# Minibinder variants against an AsnC family transcriptional regulator

The target is an AsnC family transcriptional regulator from Bacillales.

Target sequence: MDQIDYKILSSLHDNARMPISELSRMIAMSQPAVTERLRKLEDQGVITGYRAEISPRKLGKHTTSFVLFKTNNCKDFLAFTETSPEVIDLYRISGEYNYLMKVLTETTESLAAFLDACSAFGFSTPLIVLSTPFEDKSPVADRLSDEASQGKPEPVARGM

Starting binder: GKEEREVKRLSKLIRKALKEKAKKSSGSEYEYYVKLFERALKVLAKDENAVEKLKKYLKKLKQ

In silico complex, binder last:
Amino acid sequence: MDQIDYKILSSLHDNARMPISELSRMIAMSQPAVTERLRKLEDQGVITGYRAEISPRKLGKHTTSFVLFKTNNCKDFLAFTETSPEVIDLYRISGEYNYLMKVLTETTESLAAFLDACSAFGFSTPLIVLSTPFEDKSPVADRLSDEASQGKPEPVARGM
Amino acid sequence: GKEEREVKRLSKLIRKALKEKAKKSSGSEYEYYVKLFERALKVLAKDENAVEKLKKYLKKLKQ
Repeated sequence: MDQIDYKILSSLHDNARMPISELSRMIAMSQPAVTERLRKLEDQGVITGYRAEISPRKLGKHTTSFVLFKTNNCKDFLAFTETSPEVIDLYRISGEYNYLMKVLTETTESLAAFLDACSAFGFSTPLIVLSTPFEDKSPVADRLSDEASQGKPEPVARGM
Repeated sequence: GKEEREVKRLSKLIRKALKEKAKKSSGSEYEYYVKLFERALKVLAKDENAVEKLKKYLKKLKQ
């Protein structure tokens, strides 16, 4: 990958719906050339997909938590969480706990109910998210040259 | 067979215990509690060690 590829990835990370025409102007390449670069990034698995960002709050899901989970019954726990709509991410982790899961519930009371059900499979330590200063920062920011990143982003205040 | 009958019996007892616990909740939370625990029960009942695990689950619910 070269600096043009990193600029494409950075731009799409900020706006996955950026038109080819705008992307073409930003990187000073023809639209067919940008399209071919995008296709290669997709084919090589560098771009793994395009998804909408969905507000849990607008769906009535007001409690976000990260739950550390310890179990001697991994098979049953995995089966339970796989079909649990409350669990949006699940990670096998190192250390004392086996898993870390990101859990969305409507309230702290519904979180407590969910954790009570999880107790059939082991022990949980919930970490309730109180605020989110940032998330989903770009993984390519360190690959951009100083010239490639200069004179671009205006101040902020957007992003909702 | 015989283990499947014991799984059925333990599942009935667990459902009864869940209903008693859930009666102390408000009506709207009752349905969510039942749905959650039914999901957990469904997983345990299909396990190759279901009888042992359901017995443990029932004990936890009665504490």

All structures and effects described here come from computation, and none was measured in an experiment.

## A40W

A40, in the binder's second helix, rests against target F80 and F121. Replacing it with tryptophan sends computed binding down sharply. No reliable bound structure emerges, probably because the large indole cannot fit where a methyl group sits between the helix and these rings.

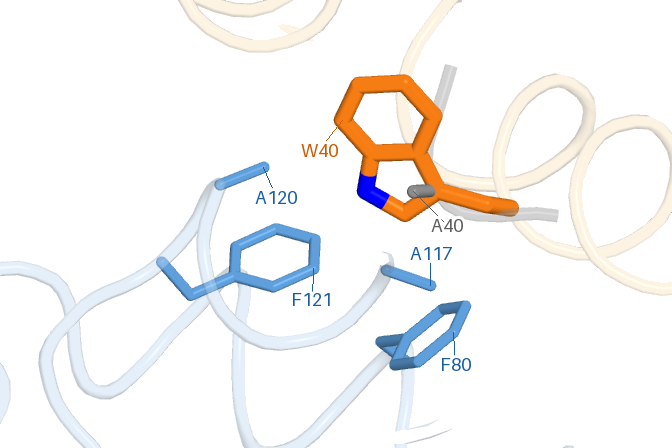
A40W near target F80 and F121, with the old side chain in gray, the new one in orange and target residues in blue. In every panel, a dashed line is a polar contact in that particular model; a bond that most other predictions lack is treated as absent in the text.

## Y32F and F37L

Binder Y32 hydrogen-bonds to target E86 and lies against S110 and A113, while binder F37 has no consistent partner. The calculation strongly disfavors Y32F with F37L, and cannot place the binder with confidence. Losing the tyrosine hydroxyl is a plausible cause, though F37L may contribute.

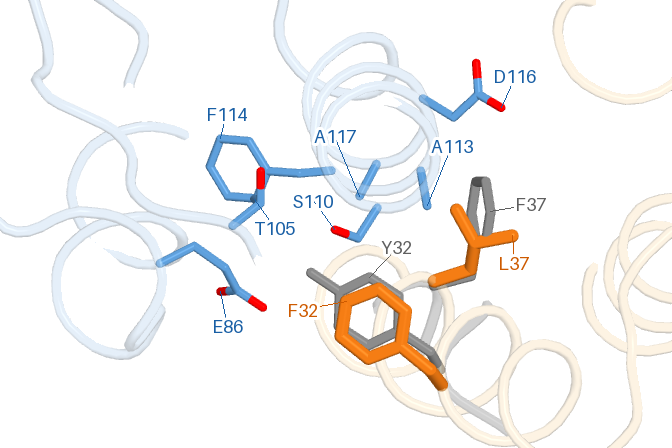
Y32F and F37L, with target E86, S110, A113 and D116.

## R39K

Binder R39 contacts target F80, hydrogen-bonds to S84 and forms a salt bridge with E86. With lysine in its place, computed binding probably goes down. K39 still reaches F80 and S84 and adds a hydrogen bond to the target T83 backbone, but the salt bridge disappears and binder V43 loses target A79. Arginine's longer, broader side chain may be better at spanning S84 and E86.

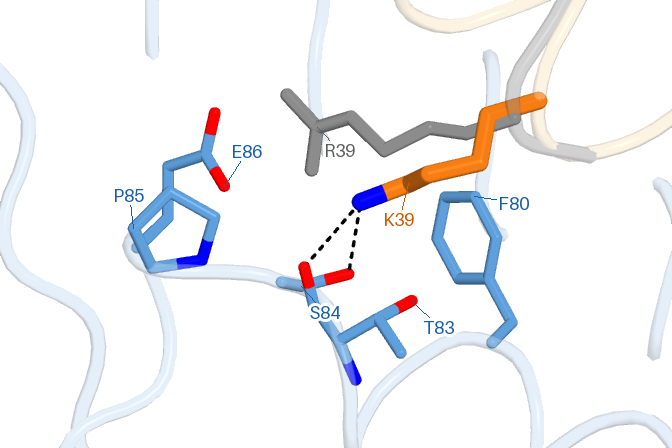
R39K beside target F80, T83, S84 and E86.

## Y32V and L44H

This variant puts valine at binder Y32, the partner of target E86, and histidine at L44, which touches target F121. The pair is predicted to be very harmful, leaving no dependable model of the complex. Valine cannot supply tyrosine's hydrogen bond and histidine brings polarity to a hydrophobic contact, so either could be responsible.

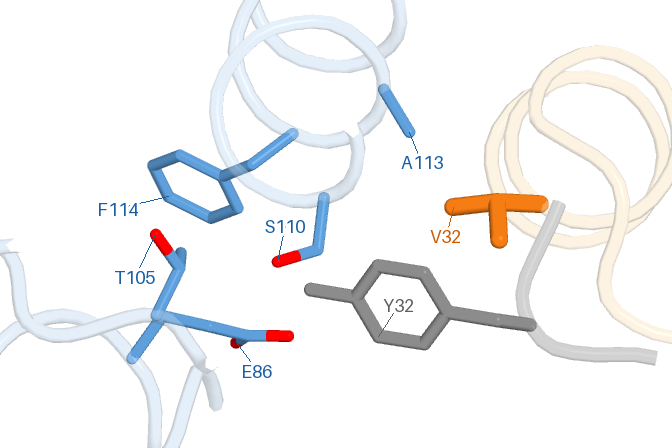
Y32V laid onto the earlier design's pose, near target E86, S110 and A113.

## A40Y and V43H

Binder A40 and V43 share target F80 and F121, and V43 also meets D76 and A79. When they become tyrosine and histidine, computed binding falls steeply. The binder's position is uncertain. Two larger, more polar rings may crowd this patch, but their effects are not separated.

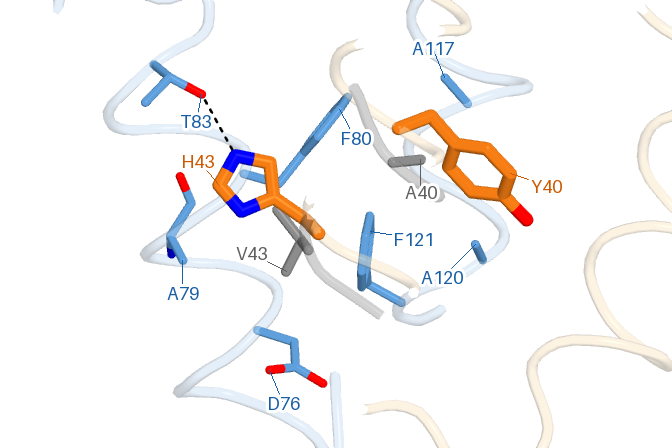
A40Y and V43H among target D76, A79, F80 and F121.

## R39T

Threonine replaces the binder arginine that spans target F80, S84 and E86. The mutation is heavily disfavored by the calculation, which finds no convincing binding mode. A short, neutral side chain presumably cannot reach the polar partners or complement the charge of E86.

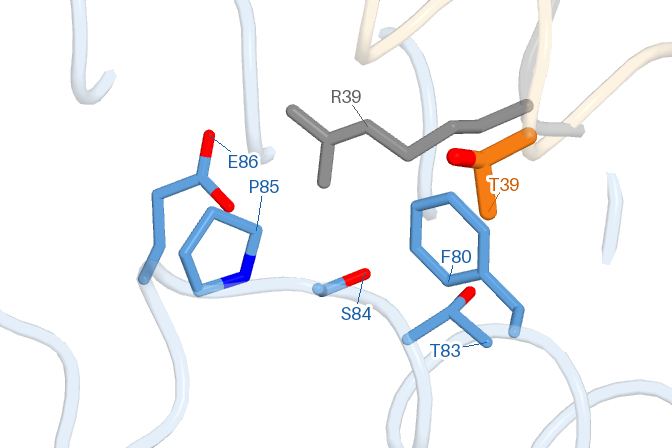
R39T with target F80, S84 and E86.

## A40N and D47L

Binder A40 faces target F80 and F121, and D47, in the loop after helix 2, sits close to the like-charged target D76. Asparagine and leucine at these positions are predicted to do considerable harm. The complex is too uncertain to assign contacts. Burying an amide against aromatic rings may outweigh any relief of repulsion, although leucine could also be unsuitable.

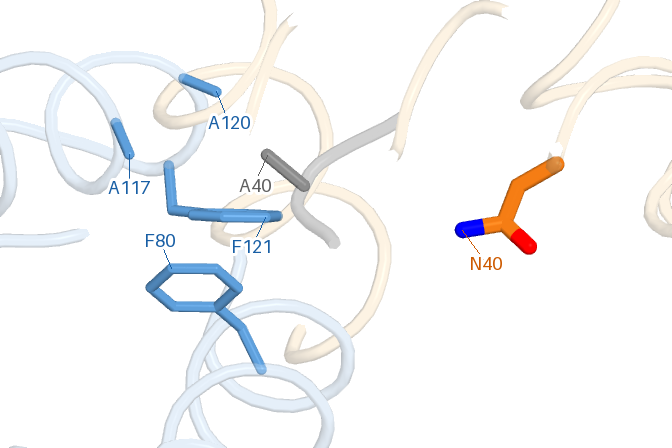
A40N superimposed on the earlier design's pose, near target F80 and F121.

## L36A and F37Y

Binder L36 covers target A113, F114 and A117, while its neighbor F37 makes no lasting contact. L36A with F37Y leaves computed binding about unchanged, and the starting design remains the running best. A36 only grazes the target, but Y37 hydrogen-bonds to target D116 and lies against D116 and A117, and binder A40 picks up A117. These gains may offset the lost leucine packing.

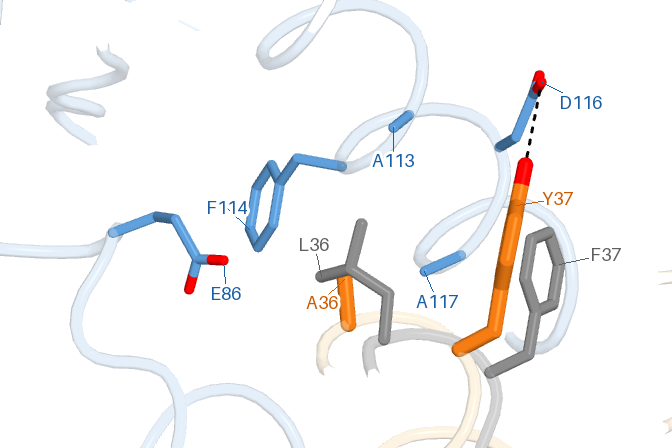
L36A and F37Y facing target A113, F114, D116 and A117.

## R39Y

Here tyrosine takes the place of binder R39, next to target F80, S84 and E86. Computed binding drops a long way, and no trustworthy pose results. The ring cannot form the salt bridge and may be too rigid to follow the arginine's path.

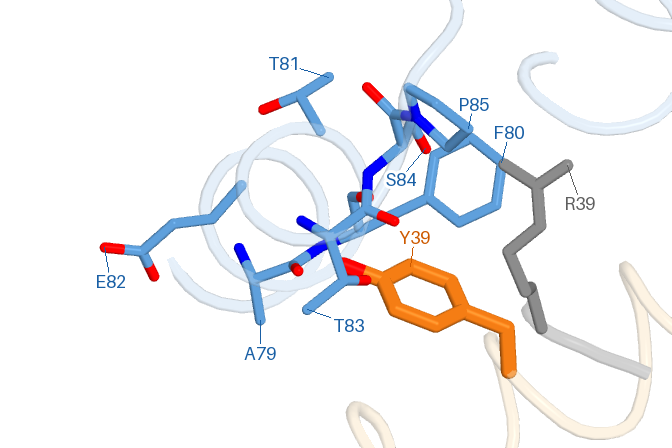
R39Y laid onto the earlier design's pose, with target F80, T83 and S84.

## L36R and D47K

Positive charges replace binder L36, which contacts target A113, F114 and A117, and D47, beside target D76. The calculation disfavors the pair by a wide margin and gives no clear bound arrangement. Lysine should in principle suit D76, so arginine on a nonpolar surface is the likelier problem, though neither is tested alone.

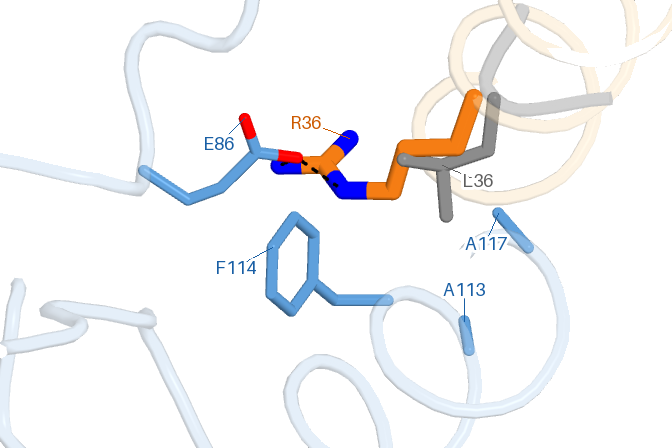
L36R near target A113, F114 and A117.

## L36V and A40V

Valine shortens binder L36, over target A113, F114 and A117, and enlarges A40, over F80 and F121. The combination is predicted to be harmless but no improvement, and is not kept. V36 gives up A113, V40 adds A117, and binder Y33 gains a hydrogen bond to target D116. Modest nonpolar changes seem tolerable, perhaps because these two compensate for each other.

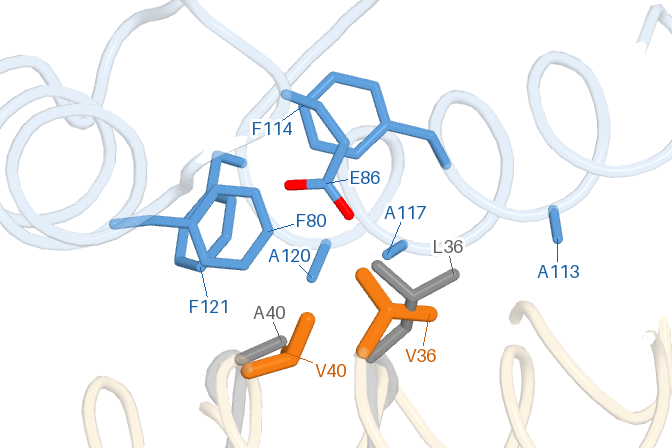
L36V and A40V with target F80, F114, A117 and F121.

## L44F and D47S

Binder L44, against target F121, becomes phenylalanine, and D47, near target D76, becomes serine. Computed binding goes up, and both mutations enter the running best. F44 reaches target A120 as well as F121, while S47 hydrogen-bonds to D76. The gain could come from broader hydrophobic packing, from exchanging charge repulsion for a hydrogen bond, or from both.

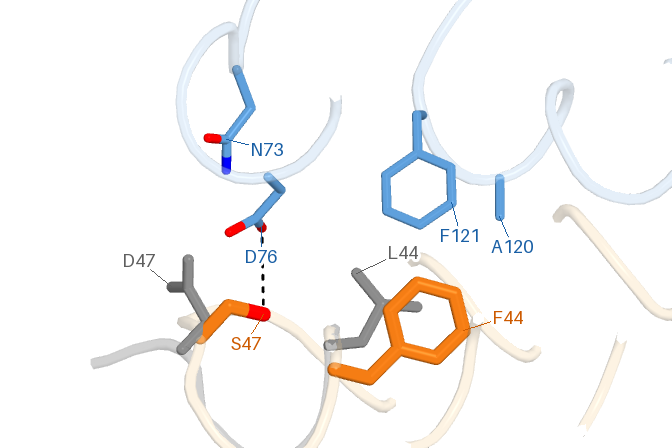
L44F and D47S beside target D76, A120 and F121.

## A40I and V43K

On the new running best, isoleucine and lysine replace binder A40 and V43, which both touch target F80 and F121. This is predicted to be severely harmful, with no settled placement of the binder. Isoleucine may be too bulky, and lysine may bury its charge against the rings despite having target D76 nearby.

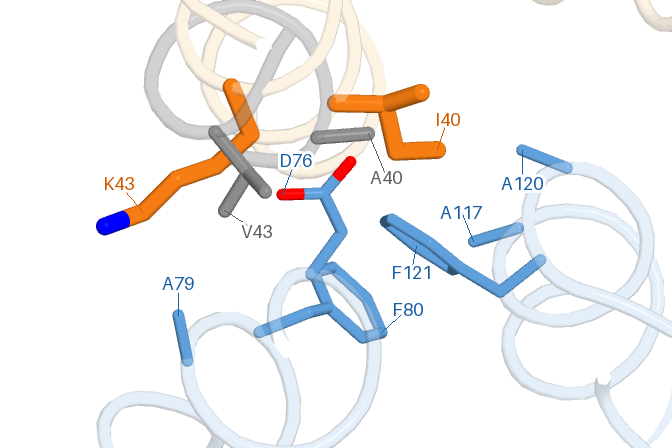
A40I and V43K near target D76, F80 and F121.

## E29R and S47Y

Binder E29 only brushes target E109, and S47 hydrogen-bonds to target D76. With E29R and S47Y, computed binding goes far down. There is no reliable structure to explain why. Tyrosine may be too large for the serine's site, but an effect of the arginine cannot be excluded.

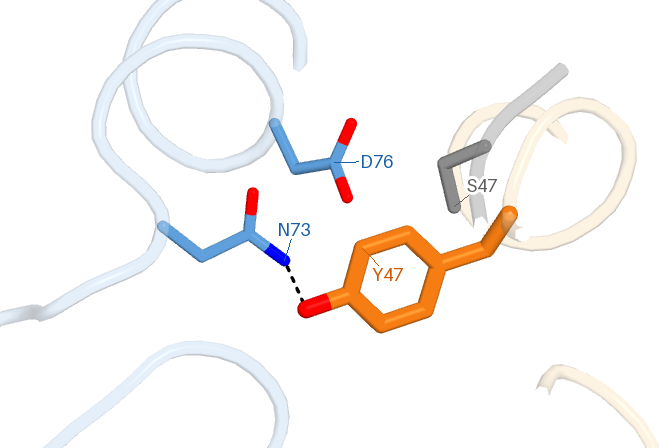
S47Y with target N73 and D76.

## K35M and F37Y

Neither K35 nor F37, both in binder helix 2, holds a steady contact with the target. Changing them to methionine and tyrosine is favored by the calculation, and both are carried forward. Y37 hydrogen-bonds to target D116 and rests on A117, while M35 just skims E86. Binder K60 also gains a hydrogen bond to target S119 and contact with A120. The new hydroxyl is the more obvious explanation, since it also finds D116 when paired with L36A, but no variant isolates it.

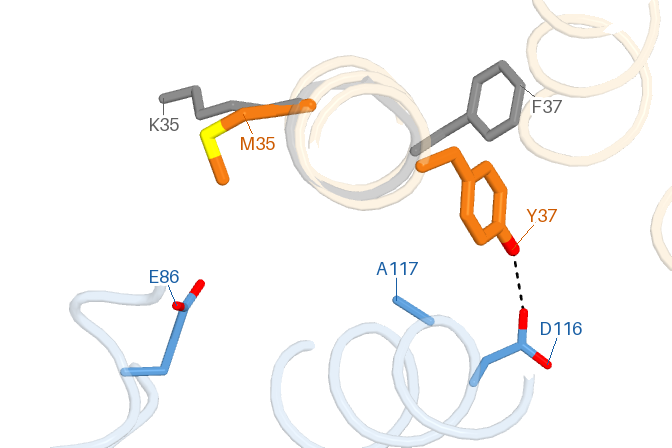
K35M and F37Y near target E86, D116 and A117.

## E29Q and R39A

Glutamine replaces binder E29, at the fringe of target T107, E109 and S110, and alanine replaces R39, the partner of F80, S84 and E86. Computed binding declines greatly. Q29 stays marginal, and A39 retains only F80. The missing hydrogen bond and salt bridge are the likely cause, in line with the other mutations at position 39.

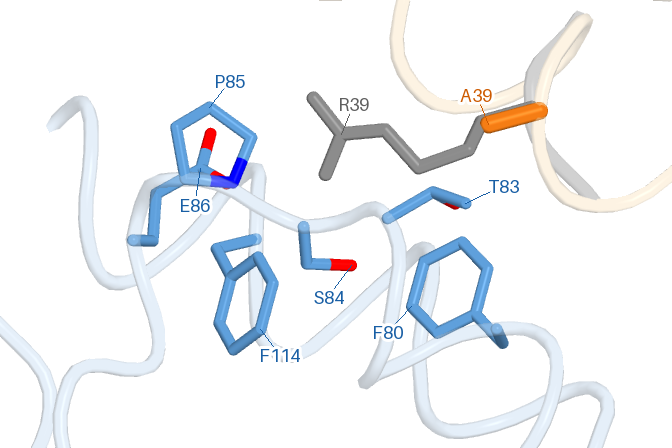
R39A facing target F80, S84 and E86.

## R39P

This variant puts proline within binder helix 2, where R39 engages target F80, S84 and E86. It is predicted to be highly harmful, and the binder has no well-defined position on the target. Besides removing the arginine's polar groups, proline lacks a backbone NH and probably distorts the helix.

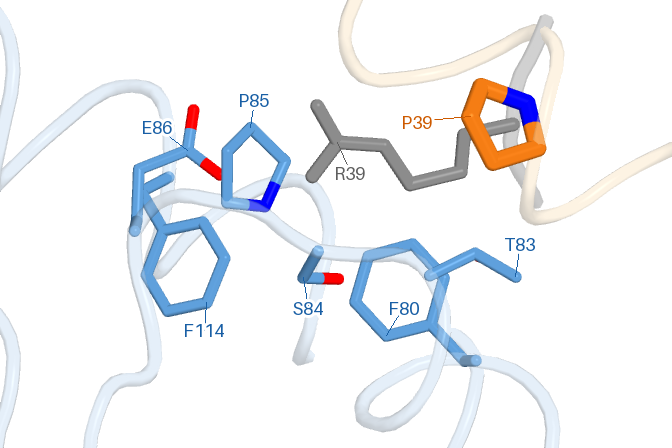
R39P alongside target F80, S84 and E86.

## A40I

Binder A40, against target F80 and F121, now becomes isoleucine with no accompanying mutation. The calculation disfavors the change. I40 keeps both rings and adds target A117 and A120, while binder K60 loses A120 and gains a hydrogen bond to the S119 backbone. Touching more of the target need not mean a better fit: the extra bulk may keep the helix from seating closely.

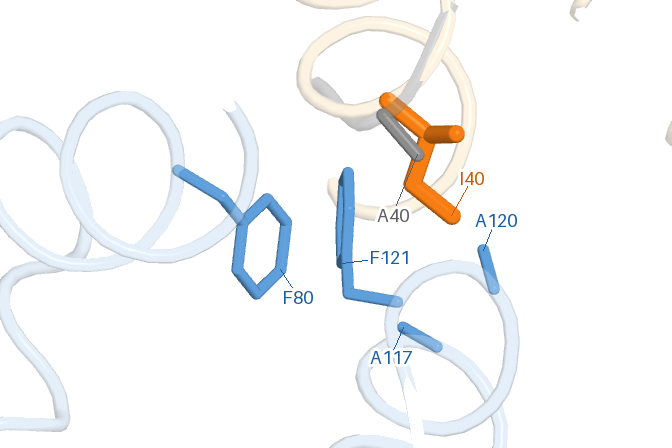
A40I among target F80, A117, A120 and F121.

## E29L

Binder E29 makes only glancing contact with target T107, E109 and S110. Leucine here is predicted to be very helpful, and the variant becomes the running best. L29 settles against E109. Elsewhere, binder K24 forms a salt bridge with target D116, and binder Y33 contacts the same residue. Replacing a negative charge near E109 with a nonpolar side chain may let this end of the helix approach more closely.

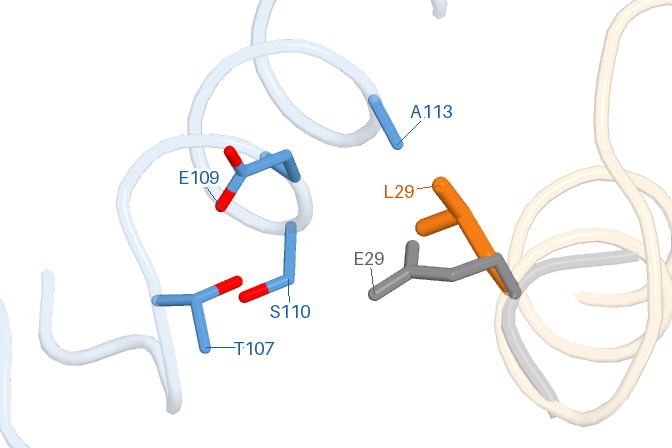
E29L with target T107, E109, S110 and A113.

## The design with E29L, K35M, F37Y, L44F and D47S

The best design overall carries these five mutations. Its computed binding is far above that of the start, and its interface is predicted with confidence.

Final sequence: GKEEREVKRLSKLIRKALKEKAKKSSGSLYEYYVMLYERALKVFAKSENAVEKLKKYLKKLKQ

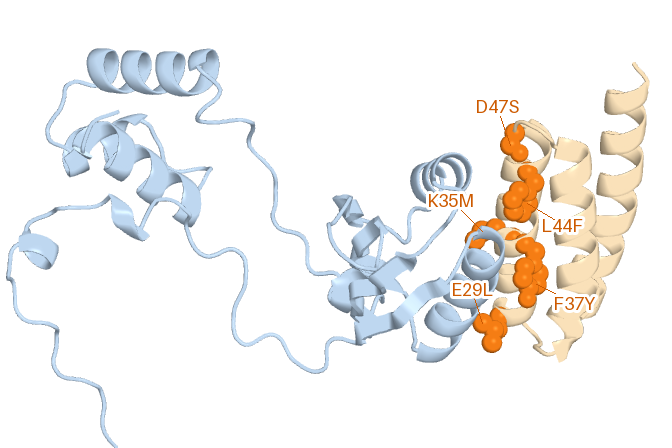
The whole final complex, with the target in pale blue, the binder in pale orange and side chains that differ from the start as orange spheres.

The predictions favor a binder whose second helix lays a closely fitted nonpolar face on target F80, A113, F114, A120 and F121. Binder L36, A40, V43 and F44 supply that face, with Y57 from helix 3 alongside. Position 40 is best kept small: valine is tolerated together with L36V, but isoleucine is disfavored and tryptophan much more so. Position 36 can shrink when accompanied by a mutation that adds contacts.

Around this core, the favored designs complement the target's acidic residues. Arginine at binder position 39 spans target S84 and E86, and no replacement tried matches it. Binder Y32 also hydrogen-bonds to E86, Y37 and K24 engage target D116, and K53 pairs with target D76. Leucine is preferred over glutamate at binder position 29, beside target E109. Serine at 47 is favored together with F44, although its hydrogen bond to D76 is not among the final design's contacts.

The calculations argue against bulk at binder position 40, any loss of R39, and acidic side chains facing the target's own. On the less direct evidence of paired mutations, they also discourage removing the Y32 hydroxyl and placing charged or polar residues at 36, 40, 43 or 44.